Q: What is the target, and how does the starting design sit on it?

A: The target is a GYD domain-containing protein from Archaea, and the binder is a nanobody of 118 residues.

Target sequence: MLFVSQLRVMPGQLDEATRLFKRPRLPNNVMVHEFFALFGKPDAIVIFEAPDASTAADFVTQFSHVAETITSLALPIEELKWTSPA

Starting nanobody sequence: QVQLVEYGGGSVQAGGYLRLSCVASGSTFINYIMGWYRQAPGKERELVASINSQGFINYADSVKGRFTISRDNAKNTVYLQMNSLKPEDTAVYYCAAREKGHVEKDYWGQGTQVTVSS

In silico complex, binder last:
């Protein structure tokens, strides 16, 4: 399953957040596709794979002491099926 | 699409070492998360290690501290240094490439046999 997490660094946590974002712990079967720092809001995004929501949560909660997180399930755009069944 | 060729498999005694390499061709290497998988007879294929183009690495718990994955983007090559080999590491090892932003776009090498004798 593919996930996108938005990370908004909490006040006073920039140095620790930076260290953690550069070297996060990856649970088994988590693969990071991209991890970007942004010069706006949110402060960072990470695009990653996990086998289930529990593993995704395990990965994201390591950031909770330095950042507010919003995590969304994602689909590659070519797999999107929002159109009605023909 | 991307073609993958593995090198460096073989037989060694327990406690020994091997270095696997995988050369990619036919596509832009930095677009892929590279990985090593292994499959022992009668078992499911399992991830051993993966590395993305930014250097984020995942290891299986069974190989942490013994195996090291690395990649050389200039040579389109991913490596697996396997130290302190155990009989349990005996398997066919596969190089894999996953296209960034996708979950089911995998390309596989043909595999290389690694055999560890006690």
């Amino acid at each position: 399953m593919l996930f996108v997490s938005q990370l908004r660094v909490m006040p006073g946590q920039l140095d620790e957040a930076t260290r953690l974002f550069k070297r996060p712990r990856l649970p088994n079967n988590v693969m990071v596709h991209e991890f970007f720092a942004l010069f706006g809001k949110p402060d960072a995004i990470v695009i990653f794979e996990a086998p289930d929501a529990s593993t995704a949560a395990d990965f994201v909660t390591q950031f909770s002491h330095v950042a507010e997180t919003i995590t969304s399930l994602a689909l590659p755009i070519e797999e999107l099926k929002w159109t009605s069944p023909a | 699409q991307v073609q993958l060729v593995e090198y460096g498999g073989g037989s060694v005694q327990a406690g020994g070492y091997l270095r696997l390499s995988c050369v990619a061709s036919g596509s832009t290497f930095i677009n892929y998360i590279m990985g090593w998988y292994r499959q022992a007879p009668g078992k499911e294929r399992e991830l051993v290690a993966s590395i993305n183009s930014q250097g984020f690495i995942n290891y299986a718990d069974s190989v942490k501290g013994r195996f090291t994955i690395s990649r050389d983007n200039a040579k389109n090559t991913v490596y697996l240094q396997m130290n302190s080999l155990k009989p349990e590491d005996t398997a066919v090892y596969y190089c894999a490439a996953r296209e960034k932003g996708h979950v089911e776009k995998d390309y596989w090498g043909q595999g290389t046999q690694v055999t560890v004798s006690s």

Binder residues are numbered straight along the chain, not by an antibody scheme. All structures here are computed, and so is every verdict on binding: a structure prediction model's scoring of the interface, not a laboratory measurement.

In the model, all three CDRs face the target. In CDR1, I33 rests on the target's H33. In CDR2, S50 touches M31, F56 fills a greasy patch of P24, V32 and F35, and the side chains of N52, Q54 and N58 hydrogen-bond to the target's backbone. N58 also lies against L26, and framework residue D61 bonds to N28. In CDR3, R98 and K100 form salt bridges with E49 and E34, G101 makes a backbone hydrogen bond to H33, H102 bonds to E78, and V103 sits on L2 and E49.

## Variant 1

Q: In CDR3, H102 bonds to the target's E78 and V103 lies on L2 and E49. What do the substitutions H102F and V103F do together?

A: Predicted affinity falls sharply against the starting design, which remains the best design so far. The model finds no reliable placement for the variant, so its new contacts cannot be read. One likely factor is that phenylalanine cannot hydrogen-bond to E78 through its side chain, as histidine does.

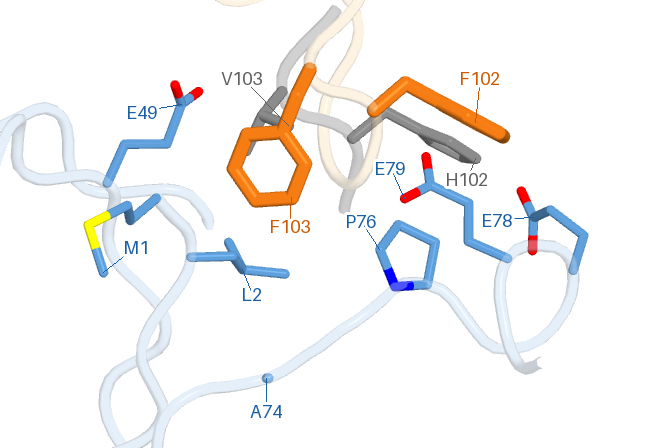
Close-up of H102F and V103F (old side chains gray, new orange), with target residues M1, L2, E49, A74, P76, E78 and E79 in blue. Only one of the repeated predictions is pictured each time, with dashes for its possible hydrogen bonds; the text goes by what most predictions agree on, which may be fewer bonds.

## Variant 2

Q: R98 and K100 are the two CDR3 residues that pair with the target's E49 and E34. What follows from R98P and K100Q?

A: This variant is expected to be a far weaker binder, and the best design so far stands. Again the model settles on no dependable pose. Both substitutions remove a positive charge that faced a glutamate, which probably costs both salt bridges.

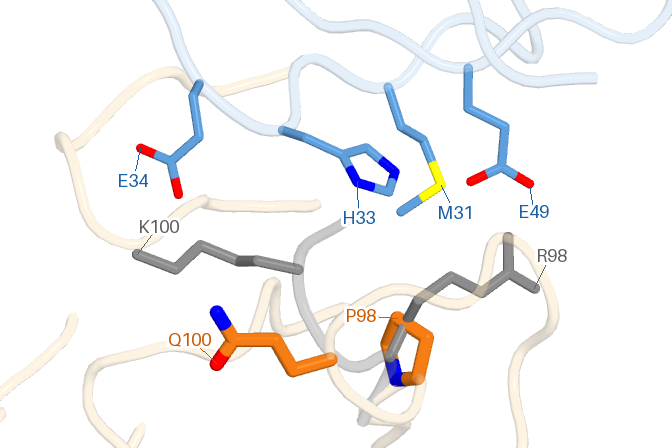
Close-up of K100Q and R98P, with target residues M31, H33, E34 and E49.

## Variant 3

Q: Four substitutions come together: S50R, F56Y and Y59L in CDR2, and H102Y in CDR3. How does the interface respond?

A: Predicted binding is improved, and all four are carried forward. R50 keeps S50's touch on M31 and adds a salt bridge with E49 and a bond to N28's backbone. Y56 stays in the greasy patch, reaches L26 and bonds to F21's backbone. L59 gains a backbone hydrogen bond to N28, where Y59 made only marginal contact. Y102 keeps the bond to E78 and also lies on P76. The gain plausibly reflects added charge pairing and polar contact, but no single substitution can be credited.

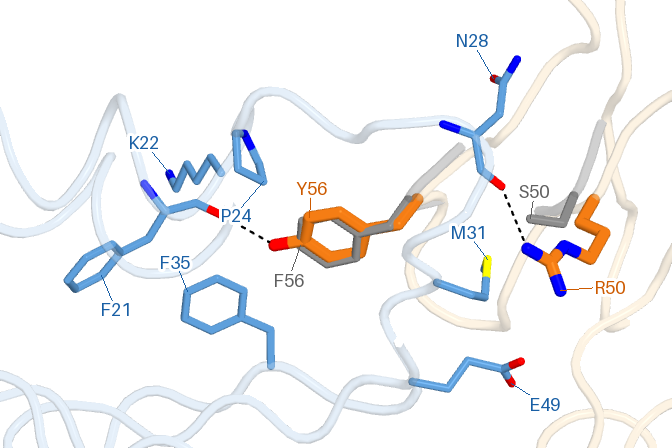
Close-up of F56Y and S50R, with target residues F21, K22, P24, N28, M31, F35 and E49.

## Variant 4

Q: Q54 in CDR2 bonds to the backbone of the target's F35, and R98 pairs with E49. What if they become Q54G and R98M?

A: The pair is predicted to be severely damaging, so the best design so far is kept. G54 makes no lasting contact, and M98 swaps the salt bridge for a touch on M31. V103 also loses M1 and L2. Glycine has no side chain to bond with and methionine no charge, which fits the fall.

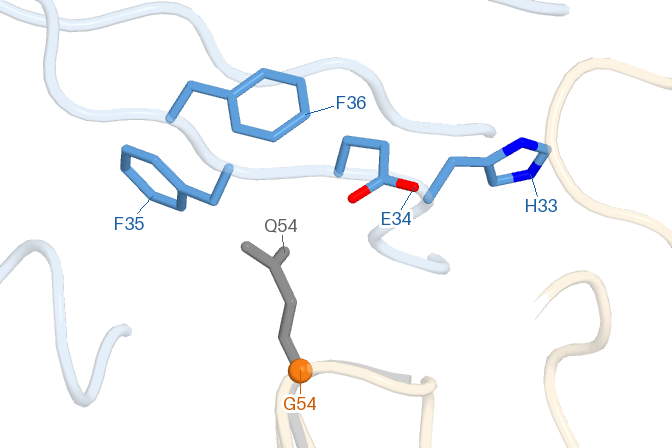
Close-up of Q54G, with target residues H33, E34, F35 and F36.

## Variant 5

Q: Now R50L, N52K and N58T change CDR2 while E99Q changes CDR3. N52 and N58 hold the target's backbone at V32, H33, P27 and V30; E99 only grazes H33. Does binding survive?

A: Predicted affinity drops heavily, and nothing is carried forward. With no trustworthy pose, the new contacts stay unknown. Losing R50's charge beside E49 may contribute, though four substitutions at once hide which matters most.

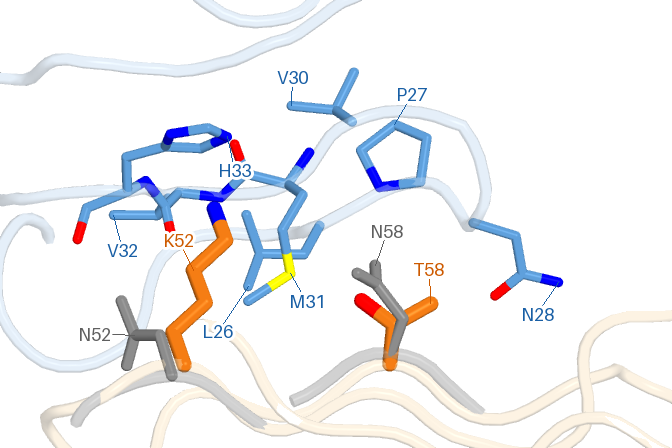
Close-up of N52K and N58T, the variant laid onto the earlier design's pose, with target residues L26, P27, N28, V30, M31, V32 and H33.

## Variant 6

Q: R50K keeps a positive charge in CDR2, and G101L gives CDR3 a greasy side chain. Where does that lead?

A: Predicted binding is essentially unchanged, and the best design so far is retained. K50 still touches M31 but loses the bond to N28 and the salt bridge with E49. L101 keeps the backbone bond to H33 and newly meets I47. A nonpolar gain may offset the polar losses, but the two effects are not separated.

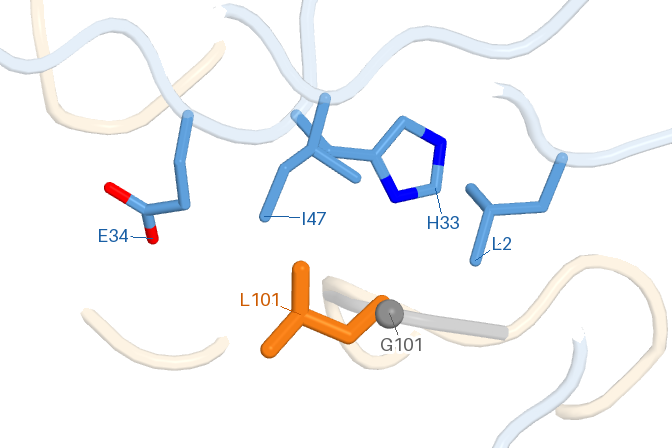
Close-up of G101L, with target residues L2, H33, E34 and I47.

## Variant 7

Q: G55 in CDR2 has no lasting contact, and G101 in CDR3 offers only its backbone bond to H33. What do G55D and F101 bring, the latter through G101F?

A: This variant is expected to be a stronger binder, and both substitutions join the best design so far. D55 still touches nothing steadily. F101 keeps the backbone bond and spreads over H33, E34 and I47, while S53 and Q54 gain contact with E34 and K100 with H33. The larger aromatic surface probably helps, although G55D's share is unknown.

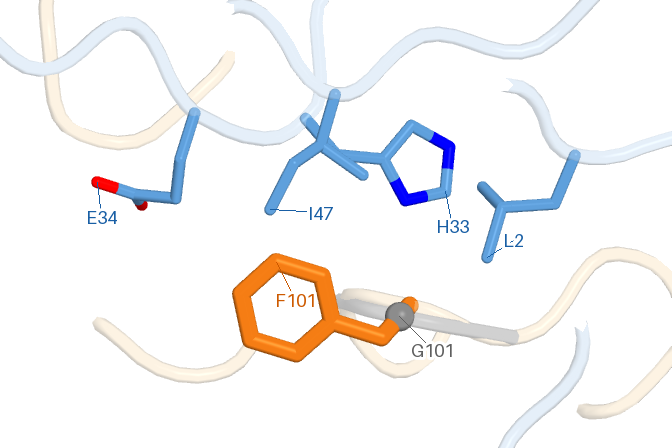
Close-up of G101F, with target residues L2, H33, E34 and I47.

## Variant 8

Q: Y56N and I57L alter CDR2; R98Y and Y102I alter CDR3. I57 only skims L26, while the other three make substantial contacts. What is the result?

A: Predicted affinity falls a long way, and the best design so far holds. N56 is left with faint contacts and no bond to F21, Y98 trades the E49 salt bridge for M31, and I102 loses P76, E78 and E79. Asparagine is smaller and more polar than tyrosine, so it likely suits the greasy patch poorly.

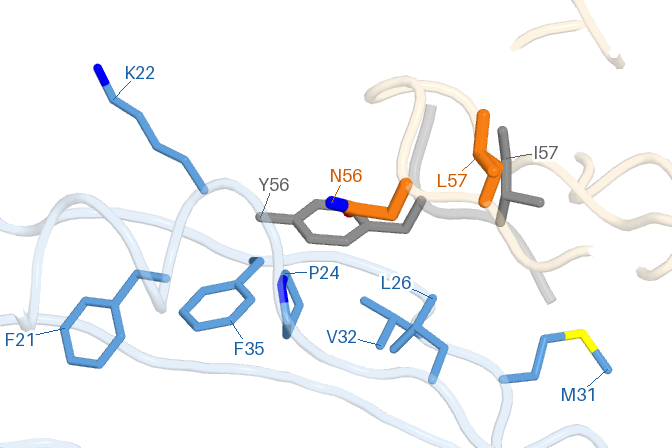
Close-up of Y56N and I57L, with target residues F21, K22, P24, L26, M31, V32 and F35.

## Variant 9

Q: Two conservative substitutions, Q54N in CDR2 and K100R in CDR3, affect residues near the target's E34. Are they interchangeable with the originals?

A: Not by this prediction: the pair is expected to bind much more weakly, and neither is adopted. N54 loses the bond to F35's backbone and most of its hold on E34. R100 keeps its salt bridge with E34 but leaves H33, and S53's bond to E34 disappears. Asparagine's shorter side chain may explain part of the loss.

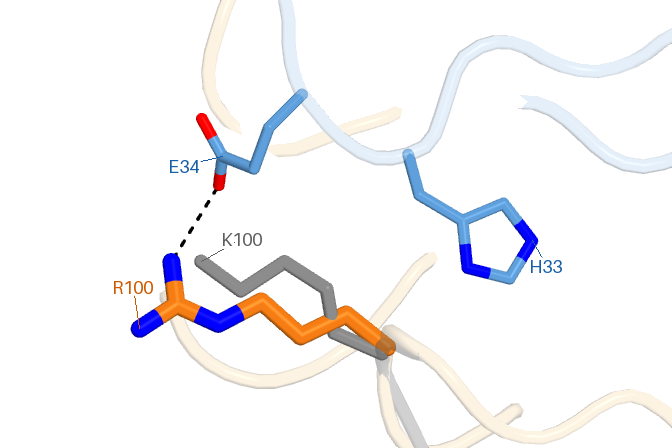
Close-up of K100R, with target residues H33 and E34.

## Variant 10

Q: Q54G and R98M return, now alongside F101 and D55. Does the changed background rescue them?

A: No; predicted binding is reduced, plainly though less drastically than before, and the best design so far remains. G54 loses both E34 and the F35 backbone bond, and M98 finds no steady partner. Missing side-chain bonding and charge again offer a reasonable explanation.

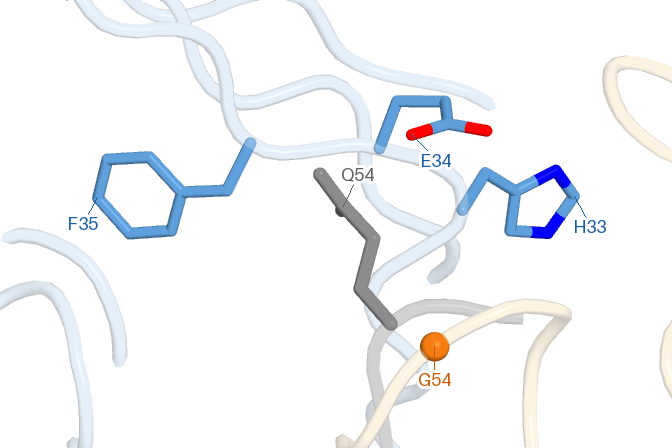
Close-up of Q54G, with target residues H33, E34 and F35.

## Variant 11

Q: Y56F, F101G, Y102H and V103P touch CDR2 and CDR3 at once. How much do they shift binding?

A: Hardly at all: the set is predicted to be tolerated, but it brings no gain and is not carried forward. F56 keeps P24, V32 and F35 without the bond to F21. G101 retains only its backbone bond, H102 still bonds to E78, and P103 exchanges M1 for P76. R50 loses its salt bridge, while E104 gains a backbone bond to E49. Gains and losses may balance, so no position can be judged alone.

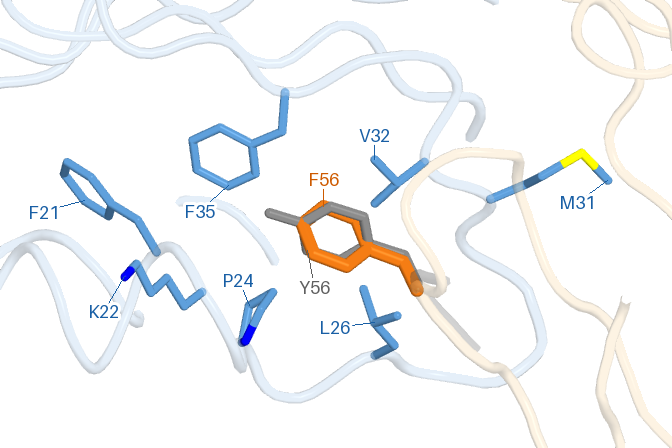
Close-up of Y56F, with target residues F21, K22, P24, L26, M31, V32 and F35.

## Variant 12

Q: L59 grazes N28 from CDR2, and K100 pairs with E34 from CDR3. What do L59N and K100H change?

A: Predicted affinity falls strongly, leaving the best design so far in place. N59 still just grazes N28. H100 keeps a hydrogen bond to E34 but loses the salt bridge and the contact with H33. Histidine is often uncharged near neutral pH, so weaker charge pairing is a likely cause.

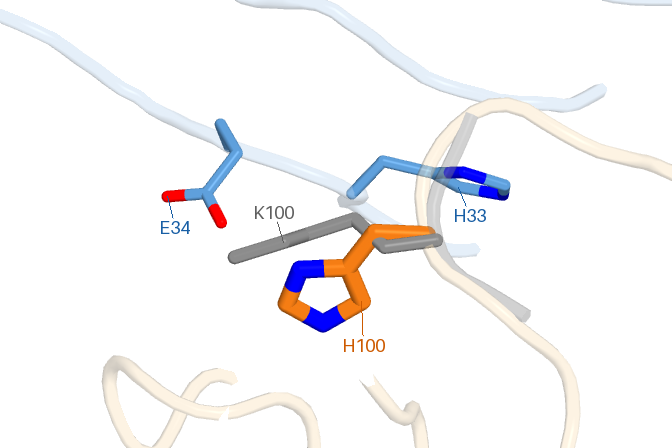
Close-up of K100H, with target residues H33 and E34.

## Variant 13

Q: R50Y, Y56N and I57V sit in CDR2, with F101M in CDR3. Can new contacts make up for old ones?

A: Apparently not; this is predicted to be a much weaker binder and is set aside. Y50 gains L26, V30 and M31 but gives up the E49 salt bridge. N56 keeps only slight contacts, V57 still skims L26, and M101 leaves H33. Loss of the aromatic ring at 56 is one plausible reason among several.

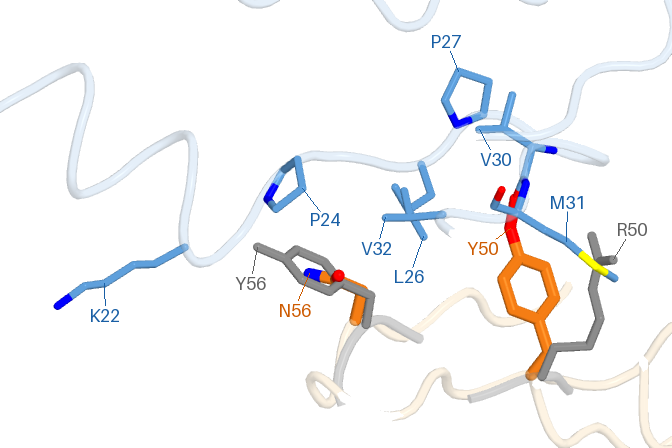
Close-up of R50Y and Y56N, with target residues K22, P24, L26, P27, V30, M31 and V32.

## Variant 14

Q: K100R and F101S are neighbours in CDR3, facing H33, E34 and I47. What becomes of that contact?

A: Predicted binding is clearly reduced, and the best design so far stays put. R100 keeps the salt bridge with E34, but S101 retains only the backbone bond to H33. S53 also lets go of E34. Serine's small, polar side chain probably cannot replace phenylalanine's greasy surface.

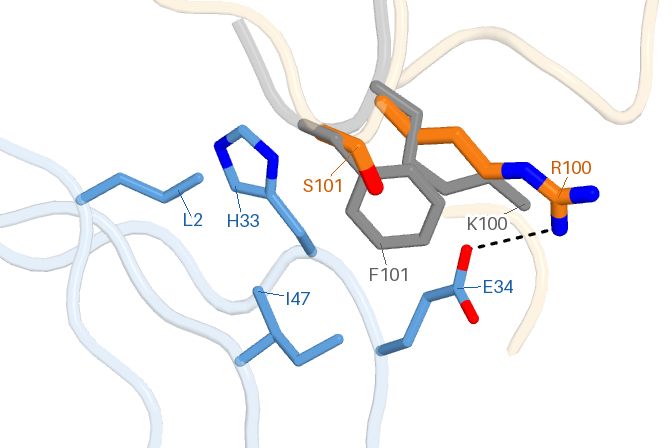
Close-up of F101S and K100R, with target residues L2, H33, E34 and I47.

## Variant 15

Q: I57V and L59F exchange one nonpolar CDR2 side chain for another at the edge of the interface. Does it matter?

A: The prediction barely moves, so neither is carried forward. V57 still skims L26 and F59 still skims N28, while N58 gains a bond to N28's backbone. Similar polarity at two lightly used positions fits this neutral result.

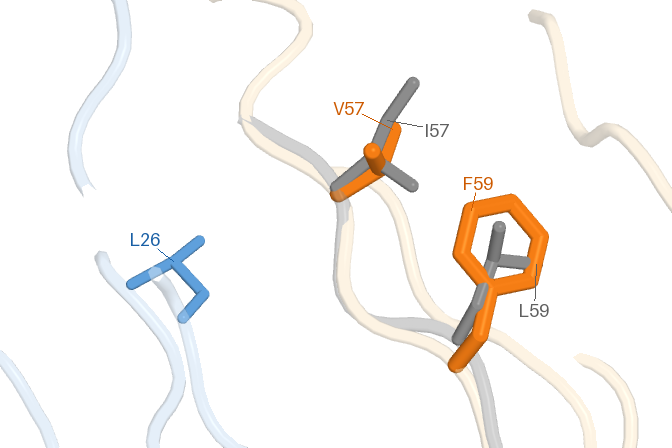
Close-up of I57V and L59F, with target residue L26.

## Variant 16

Q: I30 in CDR1 and E104 in CDR3 make no steady contact with the target. What can I30T and E104K do from there?

A: They are predicted to be advantageous together, and both are carried forward. Neither new side chain touches the target steadily. L59 regains its backbone bond to N28, yet R50 loses its salt bridge, N52 leaves M31 and K100 leaves H33. The contacts do not explain the gain; swapping a negative charge for a positive one near an acidic surface may help.

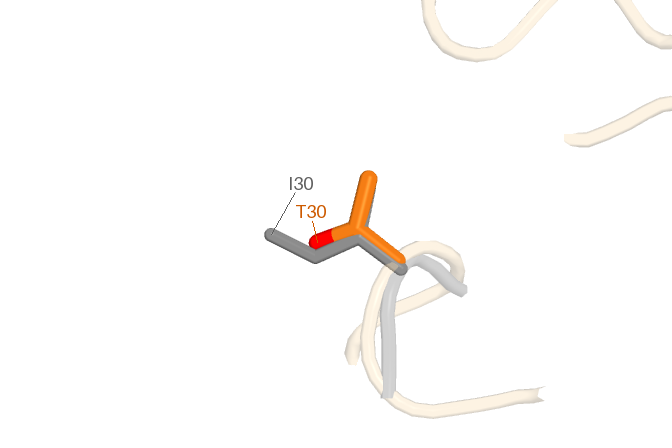
Close-up of I30T, with no target residue close enough to be drawn.

## Variant 17

Q: Y56V and N58H both alter CDR2, where Y56 fills the greasy patch and N58 bonds to the backbone of P27 and V30. How do the replacements fare?

A: Predicted affinity falls steeply, and the best design so far is unchanged. V56 keeps only a light touch on L26 and V32. H58 meets L26 and N28 but loses both backbone bonds. Valine is smaller than tyrosine and has no ring, which likely leaves the patch poorly covered.

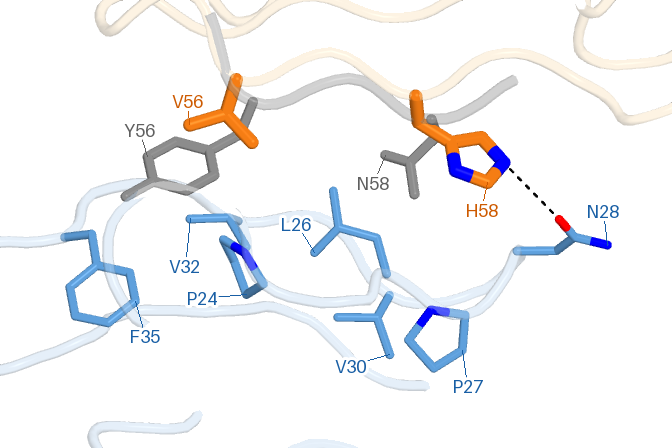
Close-up of N58H and Y56V, with target residues P24, L26, P27, N28, V30, V32 and F35.

## Variant 18

Q: R50F and L59M change CDR2, while F101D and Y102G change CDR3. What does the model make of all four?

A: The set is predicted to be highly damaging, and none is adopted. F50 keeps M31 but not the bond to N28, and M59 loses its backbone bond. D101 sits close to E34, and G102 gives up nearly everything at P76, E78 and E79. Repulsion between the like charges of D101 and E34 is a probable contributor.

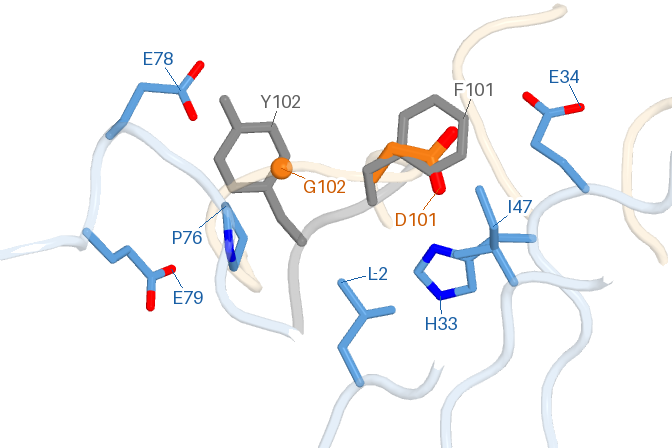
Close-up of F101D and Y102G, with target residues L2, H33, E34, I47, P76, E78 and E79.

## The resulting design

Q: Which design ends up best?

A: The one reached with I30T and E104K, which also carries S50R, G55D, F56Y, Y59L, G101F and H102Y. It is predicted to bind far more strongly than the starting design.

Final nanobody sequence: QVQLVEYGGGSVQAGGYLRLSCVASGSTFTNYIMGWYRQAPGKERELVARINSQDYINLADSVKGRFTISRDNAKNTVYLQMNSLKPEDTAVYYCAAREKFYVKKDYWGQGTQVTVSS

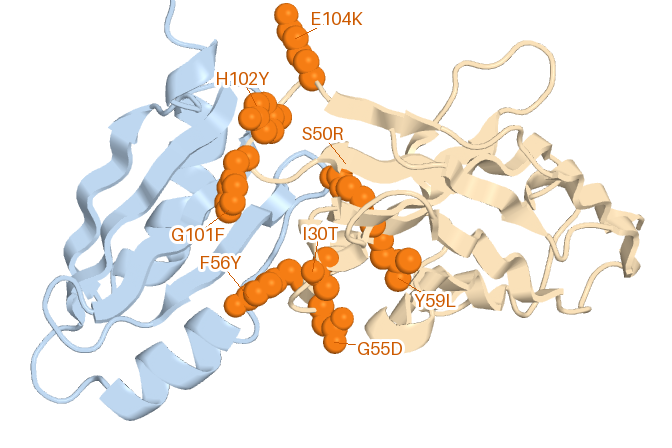
The whole final complex, target pale blue and binder pale orange, with side chains that differ from the start as orange spheres.

## What this target wants

Q: What do the predictions favor in a binder for this site?

A: They favor positive charge facing the acidic residues. R98 opposite E49 is the clearer case, since every variant replacing it falls. K100 opposite E34 also looks best as lysine: glutamine, histidine and even arginine appear only in weaker variants, so charge alone is not enough. At 50, arginine or lysine looks suitable, while leucine, tyrosine and phenylalanine occur only in losing sets.

Position 56 wants an aromatic ring over P24, V32 and F35. Tyrosine adds a bond to F21, but phenylalanine appears in a tolerated set; asparagine and valine are best avoided. Q54, N52 and N58 hold the target's backbone with polar side chains, and every substitution tried there accompanies a fall.

At 101, a nonpolar side chain over I47 seems useful, though glycine is also tolerated in one set; serine and aspartate look unfavorable. Position 102 favors a side chain that can bond to E78, such as tyrosine or histidine. V103 suits its nonpolar contacts, with proline tolerated and phenylalanine doubtful. Position 59 accepts leucine or phenylalanine.

Nearly all of these lessons come from substitutions made in groups, so they are leanings to test one at a time, not settled rules.